# Designing a minibinder against a DUF6197 family protein

The target was a DUF6197 family protein from Mycolicibacterium phlei.

Target sequence: MTMQIPSALQVLEAASEILSDPARWHQGNYYSDDGEAYCSIGAIKKACRDMGCPAYWRTHADDLLREVLMEMYPDLDVPDVDHVSIAAWNDAPERLHEEVVAVFEKARALAAERGM

Starting binder: QEVEELVKAIKKSPEAAKKALKKFVRNVLKDPEYEEIREEAIKRLESSSVEGLMDVIDEVADYAYQNKIDLIKGLSHDVLDRIMRALKKLAQ

Structure prediction before any mutation:
């Protein structure tokens, strides 16, 4: 049976909605201890599961978010230069919720532009 | 340090990735009460395609979160993101 894979845009829209409330944004892990808040990756995972796709990596929503992070935060320094760590960015002590909202807005725009 | 070695092994080959991920799962789910899930995950890792390894690791991560398994070193979302990224690259 072939799994239905939502578009990156659909996933990013749903994750952005989840994260629109600062009380639902979490730092430190995918989920808060009570399961009510999500990091940036956790929100993507949650969105994908809500749409019946537990395999969030197949949607490429995370890949688009990494591209946006490289553009908006060009000074990100990661051990593996092949990618930006969404988790490390999300968890920075200086990270503000409005930055998370802005990154997801730009990722949604990128997904729309590319027909993804 | 152990994460860096794991990521490096994953990037080498599907066989190296399987070996490293089995060790990772044994460590994360080392408590005897998780024996059934641990051994099932290890069996799946051995028999899976590279894409299937990602399925197993994400399922182990979700199981650990649901059961409040200590994630300080083994299953932080940064570690898991790095593992998944390495597996995506290996699959290409």
């Amino acid at each position: 049976m072939t799994m239905q894979i939502p578009s990156a845009l659909q996933v990013l829209e749903a994750a952005s909605e989840i994260l629109s409330d600062p009380a639902r944004w979490h730092q430190g892990n995918y989920y808060s201890d009570d399961g009510e808040a999500y990091c940036s990756i956790g929100a993507i995972k949650k969105a994908c599961r809500d749409m019946g796709c537990p395999a969030y990596w197949r949607t490429h929503a995370d890949d688009l978010l990494r591209e946006v992070l490289m553009e908006m935060y060009p000074d990100l320094d990661v051990p593996d230069v092949d990618h930006v760590s969404i988790a490390a960015w999300n968890d920075a002590p200086e990270r503000l919720h409005e930055e998370v909202v802005a990154v997801f807005e730009k990722a949604r725009a990128l997904a729309a532009e590319r027909g993804m | 340090q152990e994460v860096e070695e794991l990521v490096k092994a994953i990037k080498k080959s599907p066989e190296a990735a399987k070996k490293a991920l089995k060790k990772f799962v044994r460590n994360v789910l080392k408590d005897p009460e998780y024996e059934e899930i641990r051994e099932e995950a290890i069996k799946r890792l051995e028999s899976s395609s590279v894409e299937g390894l990602m399925d197993v690791i994400d399922e182990v991560a979700d199981y650990a979160y649901q059961n409040k398994i200590d994630l300080i070193k083994g299953l932080s979302h940064d570690v898991l993101d790095r593992i998944m990224r390495a597996l995506k690259k290996l699959a290409q």

None of these binders was made or assayed, so all structures and binding effects are computed predictions.

## Round 1: M54L/D78R

In the starting binder, M54 lay against target W57, while D78 hydrogen-bonded to target S85 and touched A87. The paired change was predicted to stabilize the complex and became the running best. L54 stayed on W57, R78 lay along target A87 and A88, and binder D81 took over the bond to S85. Removing an acid near D81 and target D91 may have eased repulsion, but neither change was tried alone.

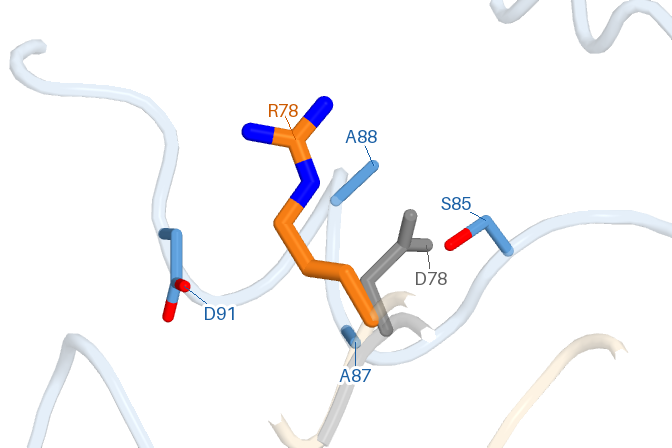
D78R beside target S85, A87, A88 and D91, with the old side chain gray, the new one orange and target residues blue. In every panel, a dashed line is a polar contact in that particular model; the text follows the consensus of the predictions, so the two can differ.

## Round 2: R78K/R85N

Binder R78 rested on target A87 and A88, and R85 touched target H83 close to the positively charged R66. Predicted binding was unchanged, so the running best stood. K78 reached A87 and D91, and N85 hydrogen-bonded to R66, but the backbone of binder H77 lost its bond to target N29. Small gains and losses may have cancelled.

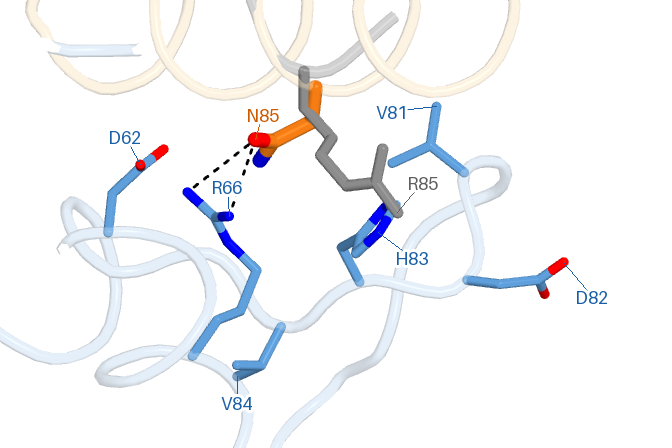
R85N with target R66, D82 and H83 among its surroundings.

## Round 3: K88Q

Binder K88 touched target W57 and formed salt bridges with target D62 and D63, while also sitting near R66. Glutamine was predicted to be neutral and was not kept. It retained the W57 contact and hydrogen-bonded to target D62. Binder R85 picked up the salt bridge to D63, which may have compensated for the missing lysine.

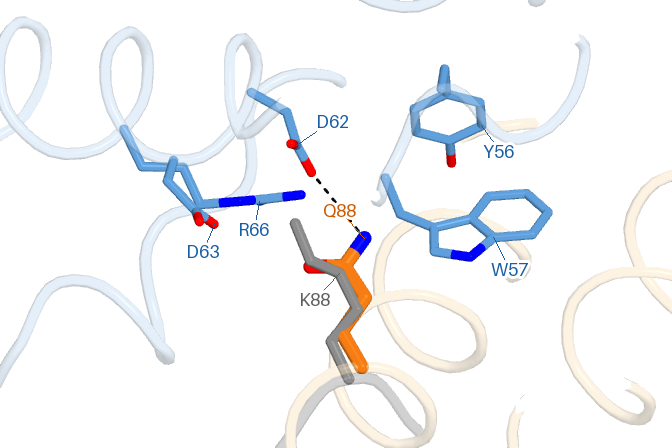
K88Q alongside target Y56, W57, D62, D63 and R66.

## Round 4: D58E/R85Y

Binder D58 paired with target K45 and touched Y56, and R85 sat by target H83 and R66. By the model, this variant was about as likely to bind as the running best, which stayed in place. E58 made the same contacts, and Y85 lay against R66, D82 and H83, bonding to the D82 backbone. Any gain was perhaps offset as binder D62 lost its bond to target Y31 and binder K89 its salt bridge to D82.

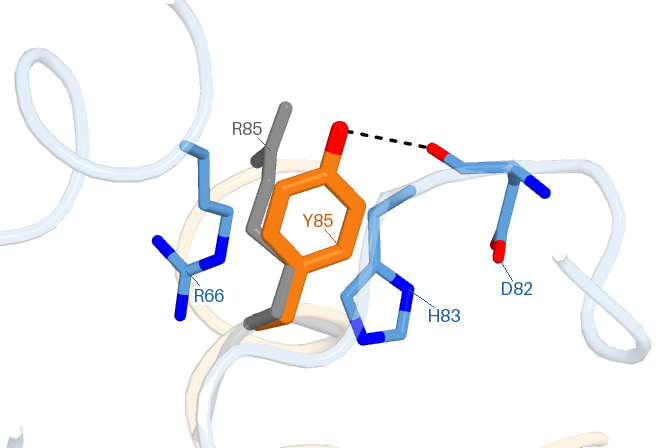
R85Y next to target R66, D82 and H83.

## Round 5: E51Y

E51, on binder helix 4, leaned on target W57 and formed a salt bridge with R58. Tyrosine was predicted to be deleterious and was dropped. It touched both target residues but could not supply a negative charge, suggesting that pairing with R58 mattered more here than added aromatic surface.

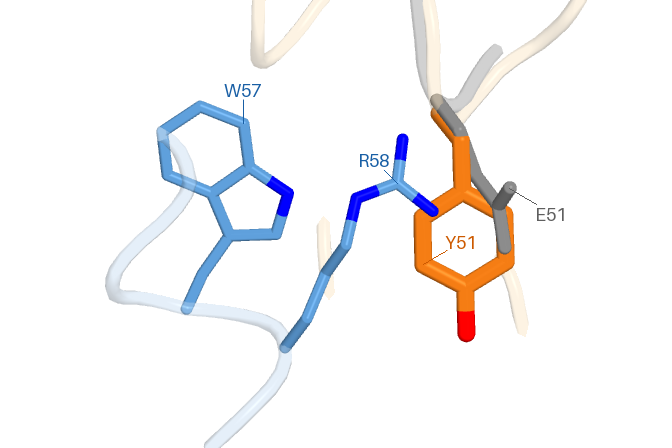
E51Y with target W57 and R58.

## Round 6: D62E

Binder D62 formed salt bridges with target K45 and R49 and a hydrogen bond with Y31. The longer acid was predicted to be harmless but offered no advantage, so aspartate stayed. E62 held all of these partners and also pressed against Y31, while binder D81 lost its bond to target S85. The site seemed to accept either length of acid.

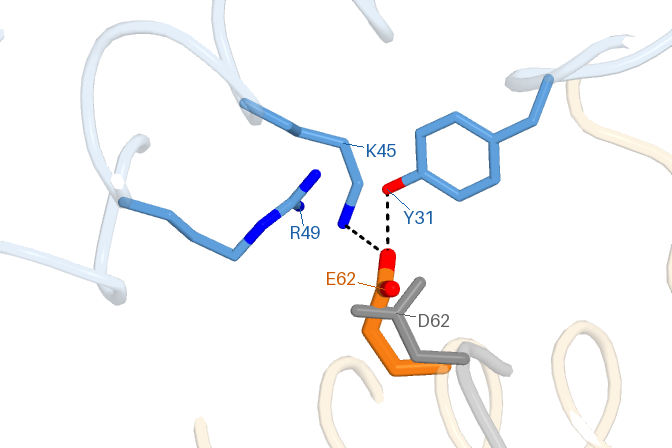
D62E facing target Y31, K45 and R49.

## Round 7: L80R

L80, on binder helix 6, made a nonpolar contact with target Y30. Arginine was predicted to destabilize the complex severely and was rejected. It still reached Y30 but brought a positive charge close to target K45, and the binder's hydrogen bonds to target Y31 and D33 disappeared. Repulsion from a lysine otherwise paired with the binder's acids was a likely cause.

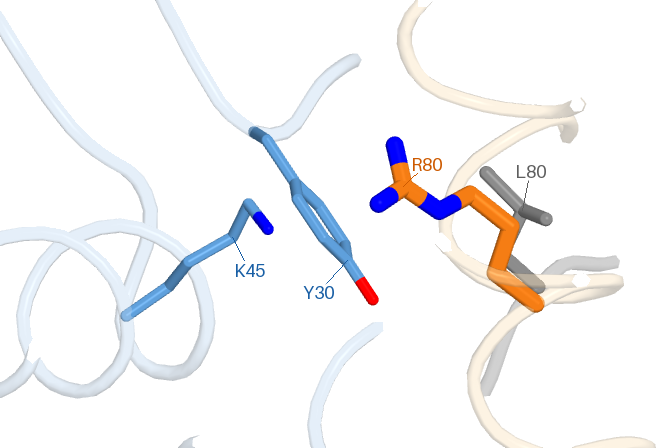
L80R near target Y30 and K45.

## Round 8: H77Y/M84V

Binder H77 nestled among target G28, N29, Y30, C39 and A87 and hydrogen-bonded to D91, while M84 lay against target Y56 and W57. Predicted binding was greatly reduced, and neither change was carried forward. Y77 kept the pocket contacts and the D91 bond but lost a backbone bond to N29, and V84 only grazed Y56. The bulkier ring, the shorter reach of valine or both could have been responsible.

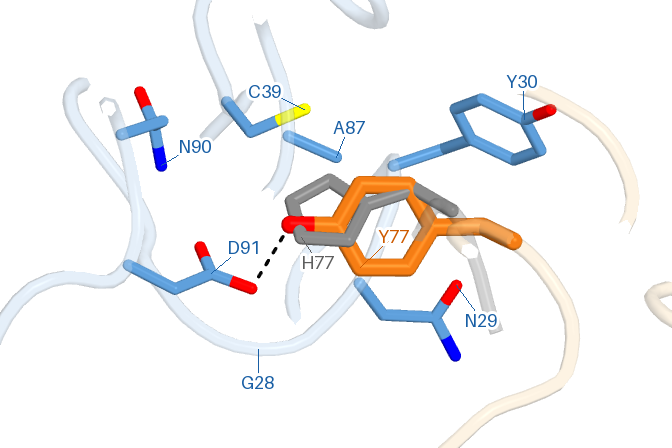
H77Y among target G28, N29, Y30, C39, A87, N90 and D91.

## Round 9: D81E

Binder D81 touched target I41, paired with R66, and hydrogen-bonded to S85 and the backbone of I86 and A87. Glutamate was predicted to be beneficial and joined the running best. It preserved those interactions and added close contact with R66, S85 and I86, while binder R85 gained a bond to the target V84 backbone. The extra methylene probably filled the site better while leaving the carboxylate at the start of a target helix, where exposed backbone amides suit an acid.

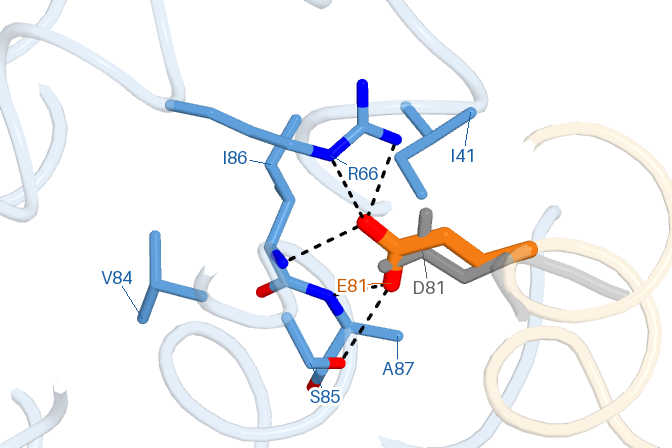
D81E with target I41, R66 and the stretch from V84 to A87.

## Round 10: Y65L/H77F

Binder Y65 touched target Y31 and bonded to the S32 backbone, and H77 held its hydrogen bonds to target N29 and D91. The variant was far less likely to bind, by the model, and was discarded. L65 contacted Y30 instead, and F77 filled the pocket without either bond. Trading polar groups for purely nonpolar ones probably left target partners unsatisfied, though the cost could not be divided between the changes.

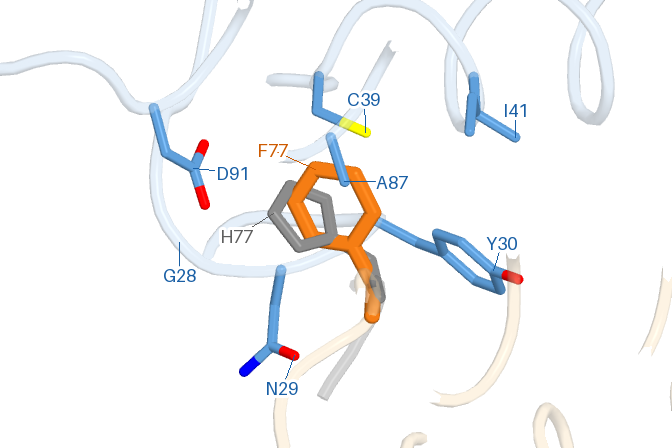
H77F surrounded by target G28, N29, Y30, C39, I41, A87 and D91.

## Round 11: K88R

Binder K88 bridged target D62 and D63, close to R66. Arginine left predicted binding unchanged and was not adopted. It kept the salt bridges and reached target W57, but binder E51 and D55 lost contacts with that tryptophan. Since glutamine had also been tolerated, position 88 appeared undemanding.

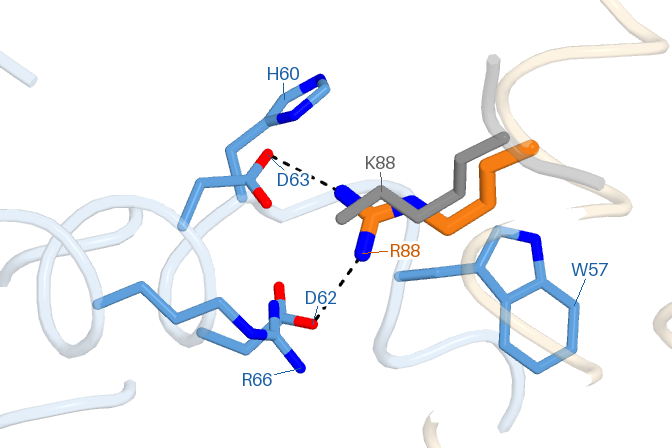
K88R beside target W57, H60, D62, D63 and R66.

## Round 12: H77F/R85Q

Binder H77 was hydrogen-bonded to target D91 and N29, while R85 touched target R66 and bonded to the V84 backbone. Together the changes were predicted to be harmful, and they were set aside. F77 again occupied the pocket without hydrogen bonds, and Q85 bonded to R66 in place of V84. Phenylalanine was the likelier cause, since other replacements of R85 had appeared in neutral pairs, but it was not isolated.

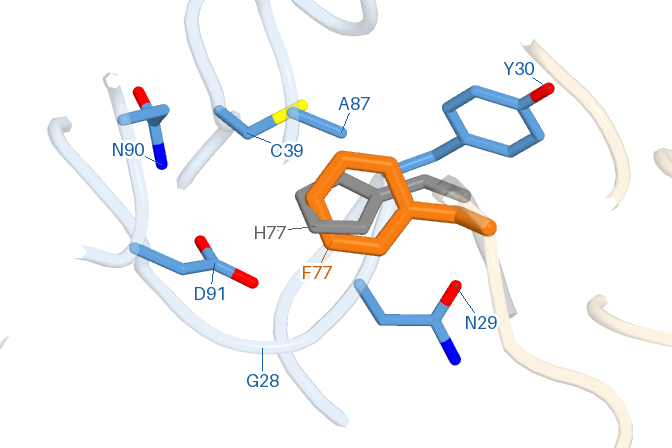
H77F with target G28 to Y30, C39, A87, N90 and D91.

## Round 13: D58E

Binder D58 formed a salt bridge with target K45 and rested against Y56. On its own, glutamate was predicted to be neutral, and the running best was retained. E58 reproduced both contacts, while elsewhere the binder gained a hydrogen bond to target N29 and lost one to Y31. As at position 62, either acid seemed able to reach its partner.

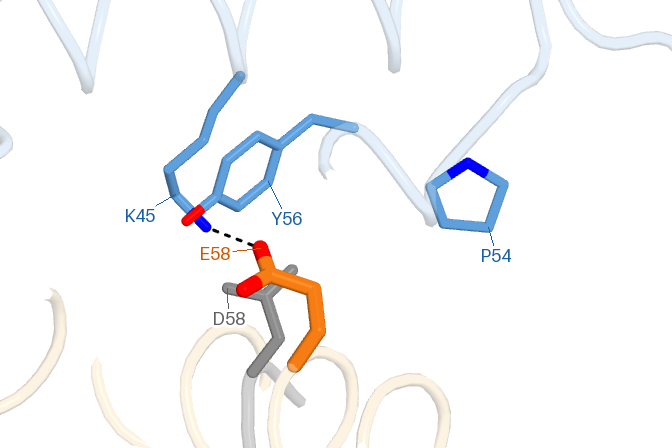
D58E near target K45, P54 and Y56.

## Round 14: D62M

The carboxylate of binder D62 linked target K45, R49 and Y31. Predicted binding was reduced with methionine, which was not kept. M62 still touched Y31 but formed neither the hydrogen bond nor the salt bridges. Set beside the harmless D62E, this pointed to the acidic group as the important feature.

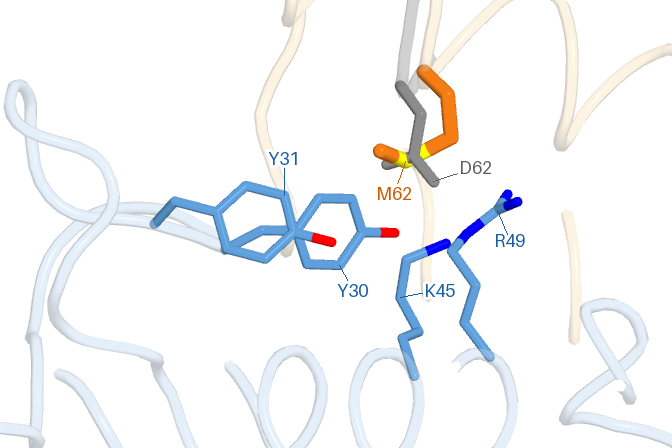
D62M opposite target Y30, Y31, K45 and R49.

## Round 15: E81D/R85L

Binder E81 fitted against target I41, R66, S85 and I86, and R85 bonded to the target V84 backbone. This pair was predicted to destabilize the complex and was rejected. D81 kept the polar interactions but lost the close fit against R66, S85 and I86. L85 touched target R66, V81 and H83 without the backbone bond. Undoing round 9 plausibly explained the decline, although leucine may have contributed.

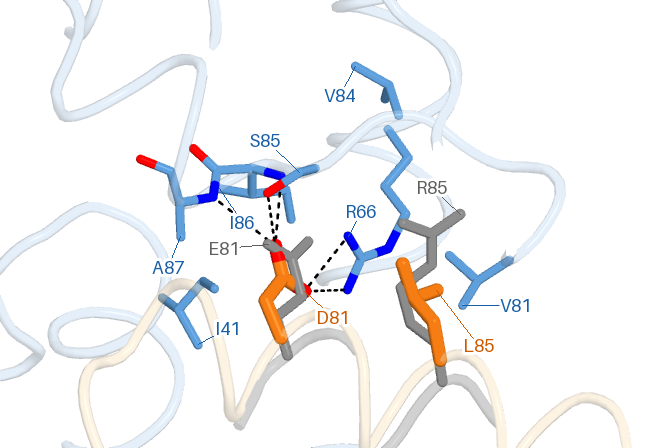
E81D/R85L with target I41, R66, V81 and V84 to A87.

## Round 16: D70S

D70, on binder helix 5, had no lasting contact with the target. With serine, predicted binding was improved, and the variant became the running best. S70 made no consistent contact either. However, the binder K73 backbone bonded to target N29, and H77 gained a backbone bond to target G28 and a contact with N90. The effect seemed indirect, perhaps a resettling of this part of the binder, and the contacts did not reveal its cause.

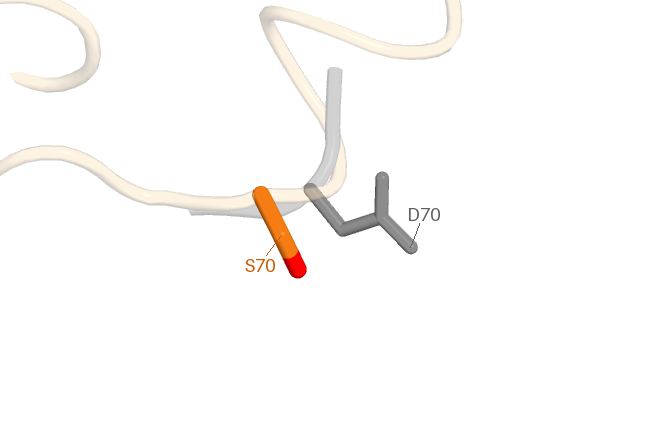
D70S, with no target residue near enough to be drawn.

## Round 17: Y65S/L80I

Binder Y65 now spread over target N29, Y30 and Y31 and hydrogen-bonded to N29, while L80 touched Y30. The combination was predicted to be deleterious and was dropped. I80 still met Y30, but S65 reached only Y31. Binder K73 also lost its links to target N29 and D33, and H77 its backbone bond to G28. A looser hold on this target loop was the probable reason.

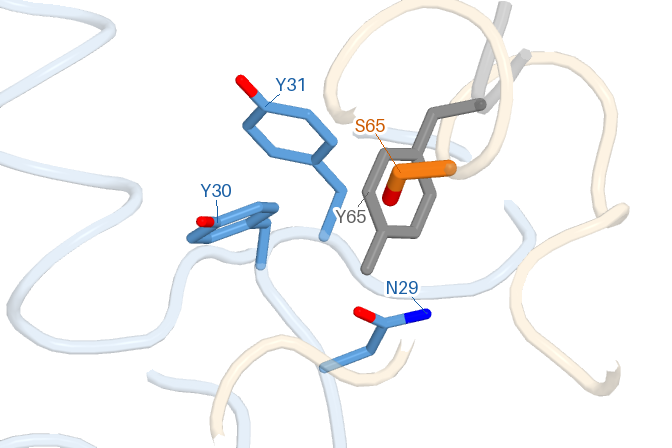
Y65S beside target N29, Y30 and Y31.

## Round 18: L54F/H77R

Binder L54 lay on target W57, and H77 filled its pocket, bonded to target G28 and D91. By the model, the new design was much less likely to bind, so the running best stood. F54 remained on W57, though binder E51 and D55 lost a contact and a hydrogen bond there, respectively. R77 formed a salt bridge with D91 but no longer touched C39 or N90. Arginine may have fitted the pocket poorly despite its charge, or phenylalanine may have crowded its neighbours.

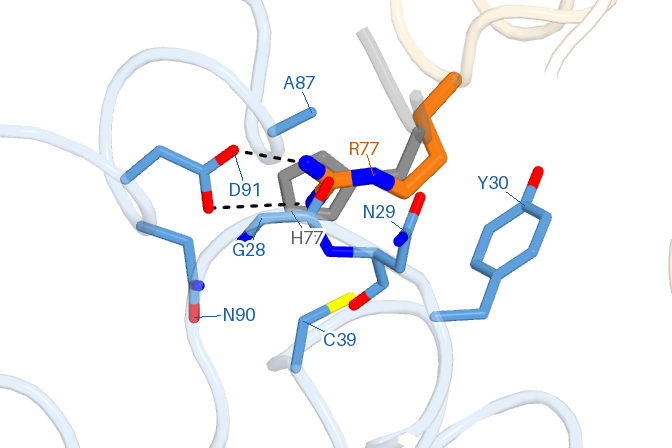
H77R amid target G28, N29, Y30, C39, A87, N90 and D91.

## Round 19: Y65S

Binder Y65, which covered target N29 to Y31, was this time changed alone. Serine was predicted to be harmful and was not carried forward. Again it touched only Y31, and binder K73 lost its hold on target N29 and D33. Removing the tyrosine was therefore enough to give a decline like that of round 17, probably because a small side chain could not span the loop.

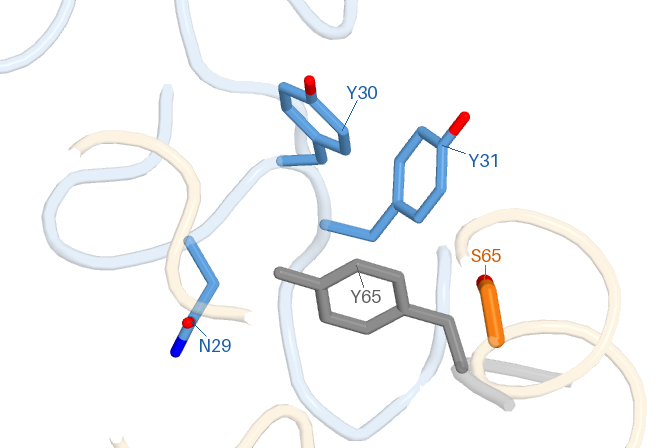
Y65S as a single change, with target N29, Y30 and Y31.

## The final design

The overall best was the design from round 16, carrying M54L/D70S/D78R/D81E. Its predicted binding was greatly improved over the start, and its interface was modelled with confidence.

Final binder: QEVEELVKAIKKSPEAAKKALKKFVRNVLKDPEYEEIREEAIKRLESSSVEGLLDVIDEVADYAYQNKISLIKGLSHRVLERIMRALKKLAQ

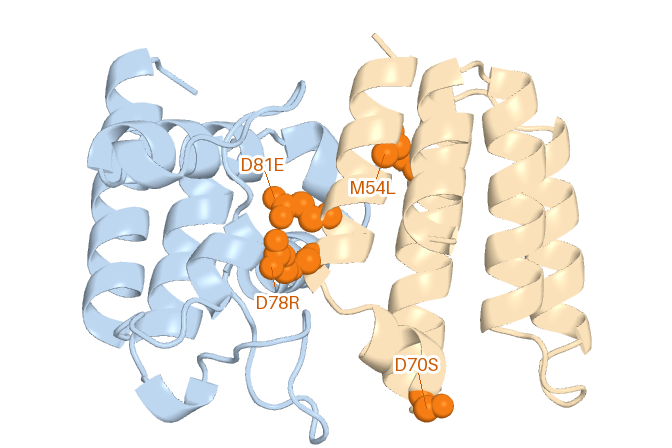
The whole final complex, with the target pale blue, the binder pale orange and side chains that differ from the start as orange spheres.

## What this target wants from a binder

On binder helix 6, the predictions favored histidine at 77, tucked between the target's G28 to Y30 loop and A87 and hydrogen-bonded to D91. Every design with tyrosine, phenylalanine or arginine there had reduced predicted binding, though each carried a second change. Glutamate was preferred to aspartate at 81, where it met target R66 and the backbone of I86 and A87. Nonpolar L80 and M84 covered target Y30, Y56 and W57.

On helix 4, the predictions favored acids facing the target's basic residues: position 51 toward R58, 58 toward K45, and 62 toward K45 and R49. Either acid served at 58 and 62. Tyrosine at 65 suited the target's N29 to Y31 surface. Elsewhere, binder positions 85 and 88 appeared more tolerant, L54 and R78 were predicted to help as a pair, and S70 was favored without directly touching the target.

The model argued against a positive charge at binder position 80, near target K45, against removing the acid at 51 or 62, and against shrinking Y65. Replacing H77 or shortening M84 also looked risky, on the evidence of paired changes.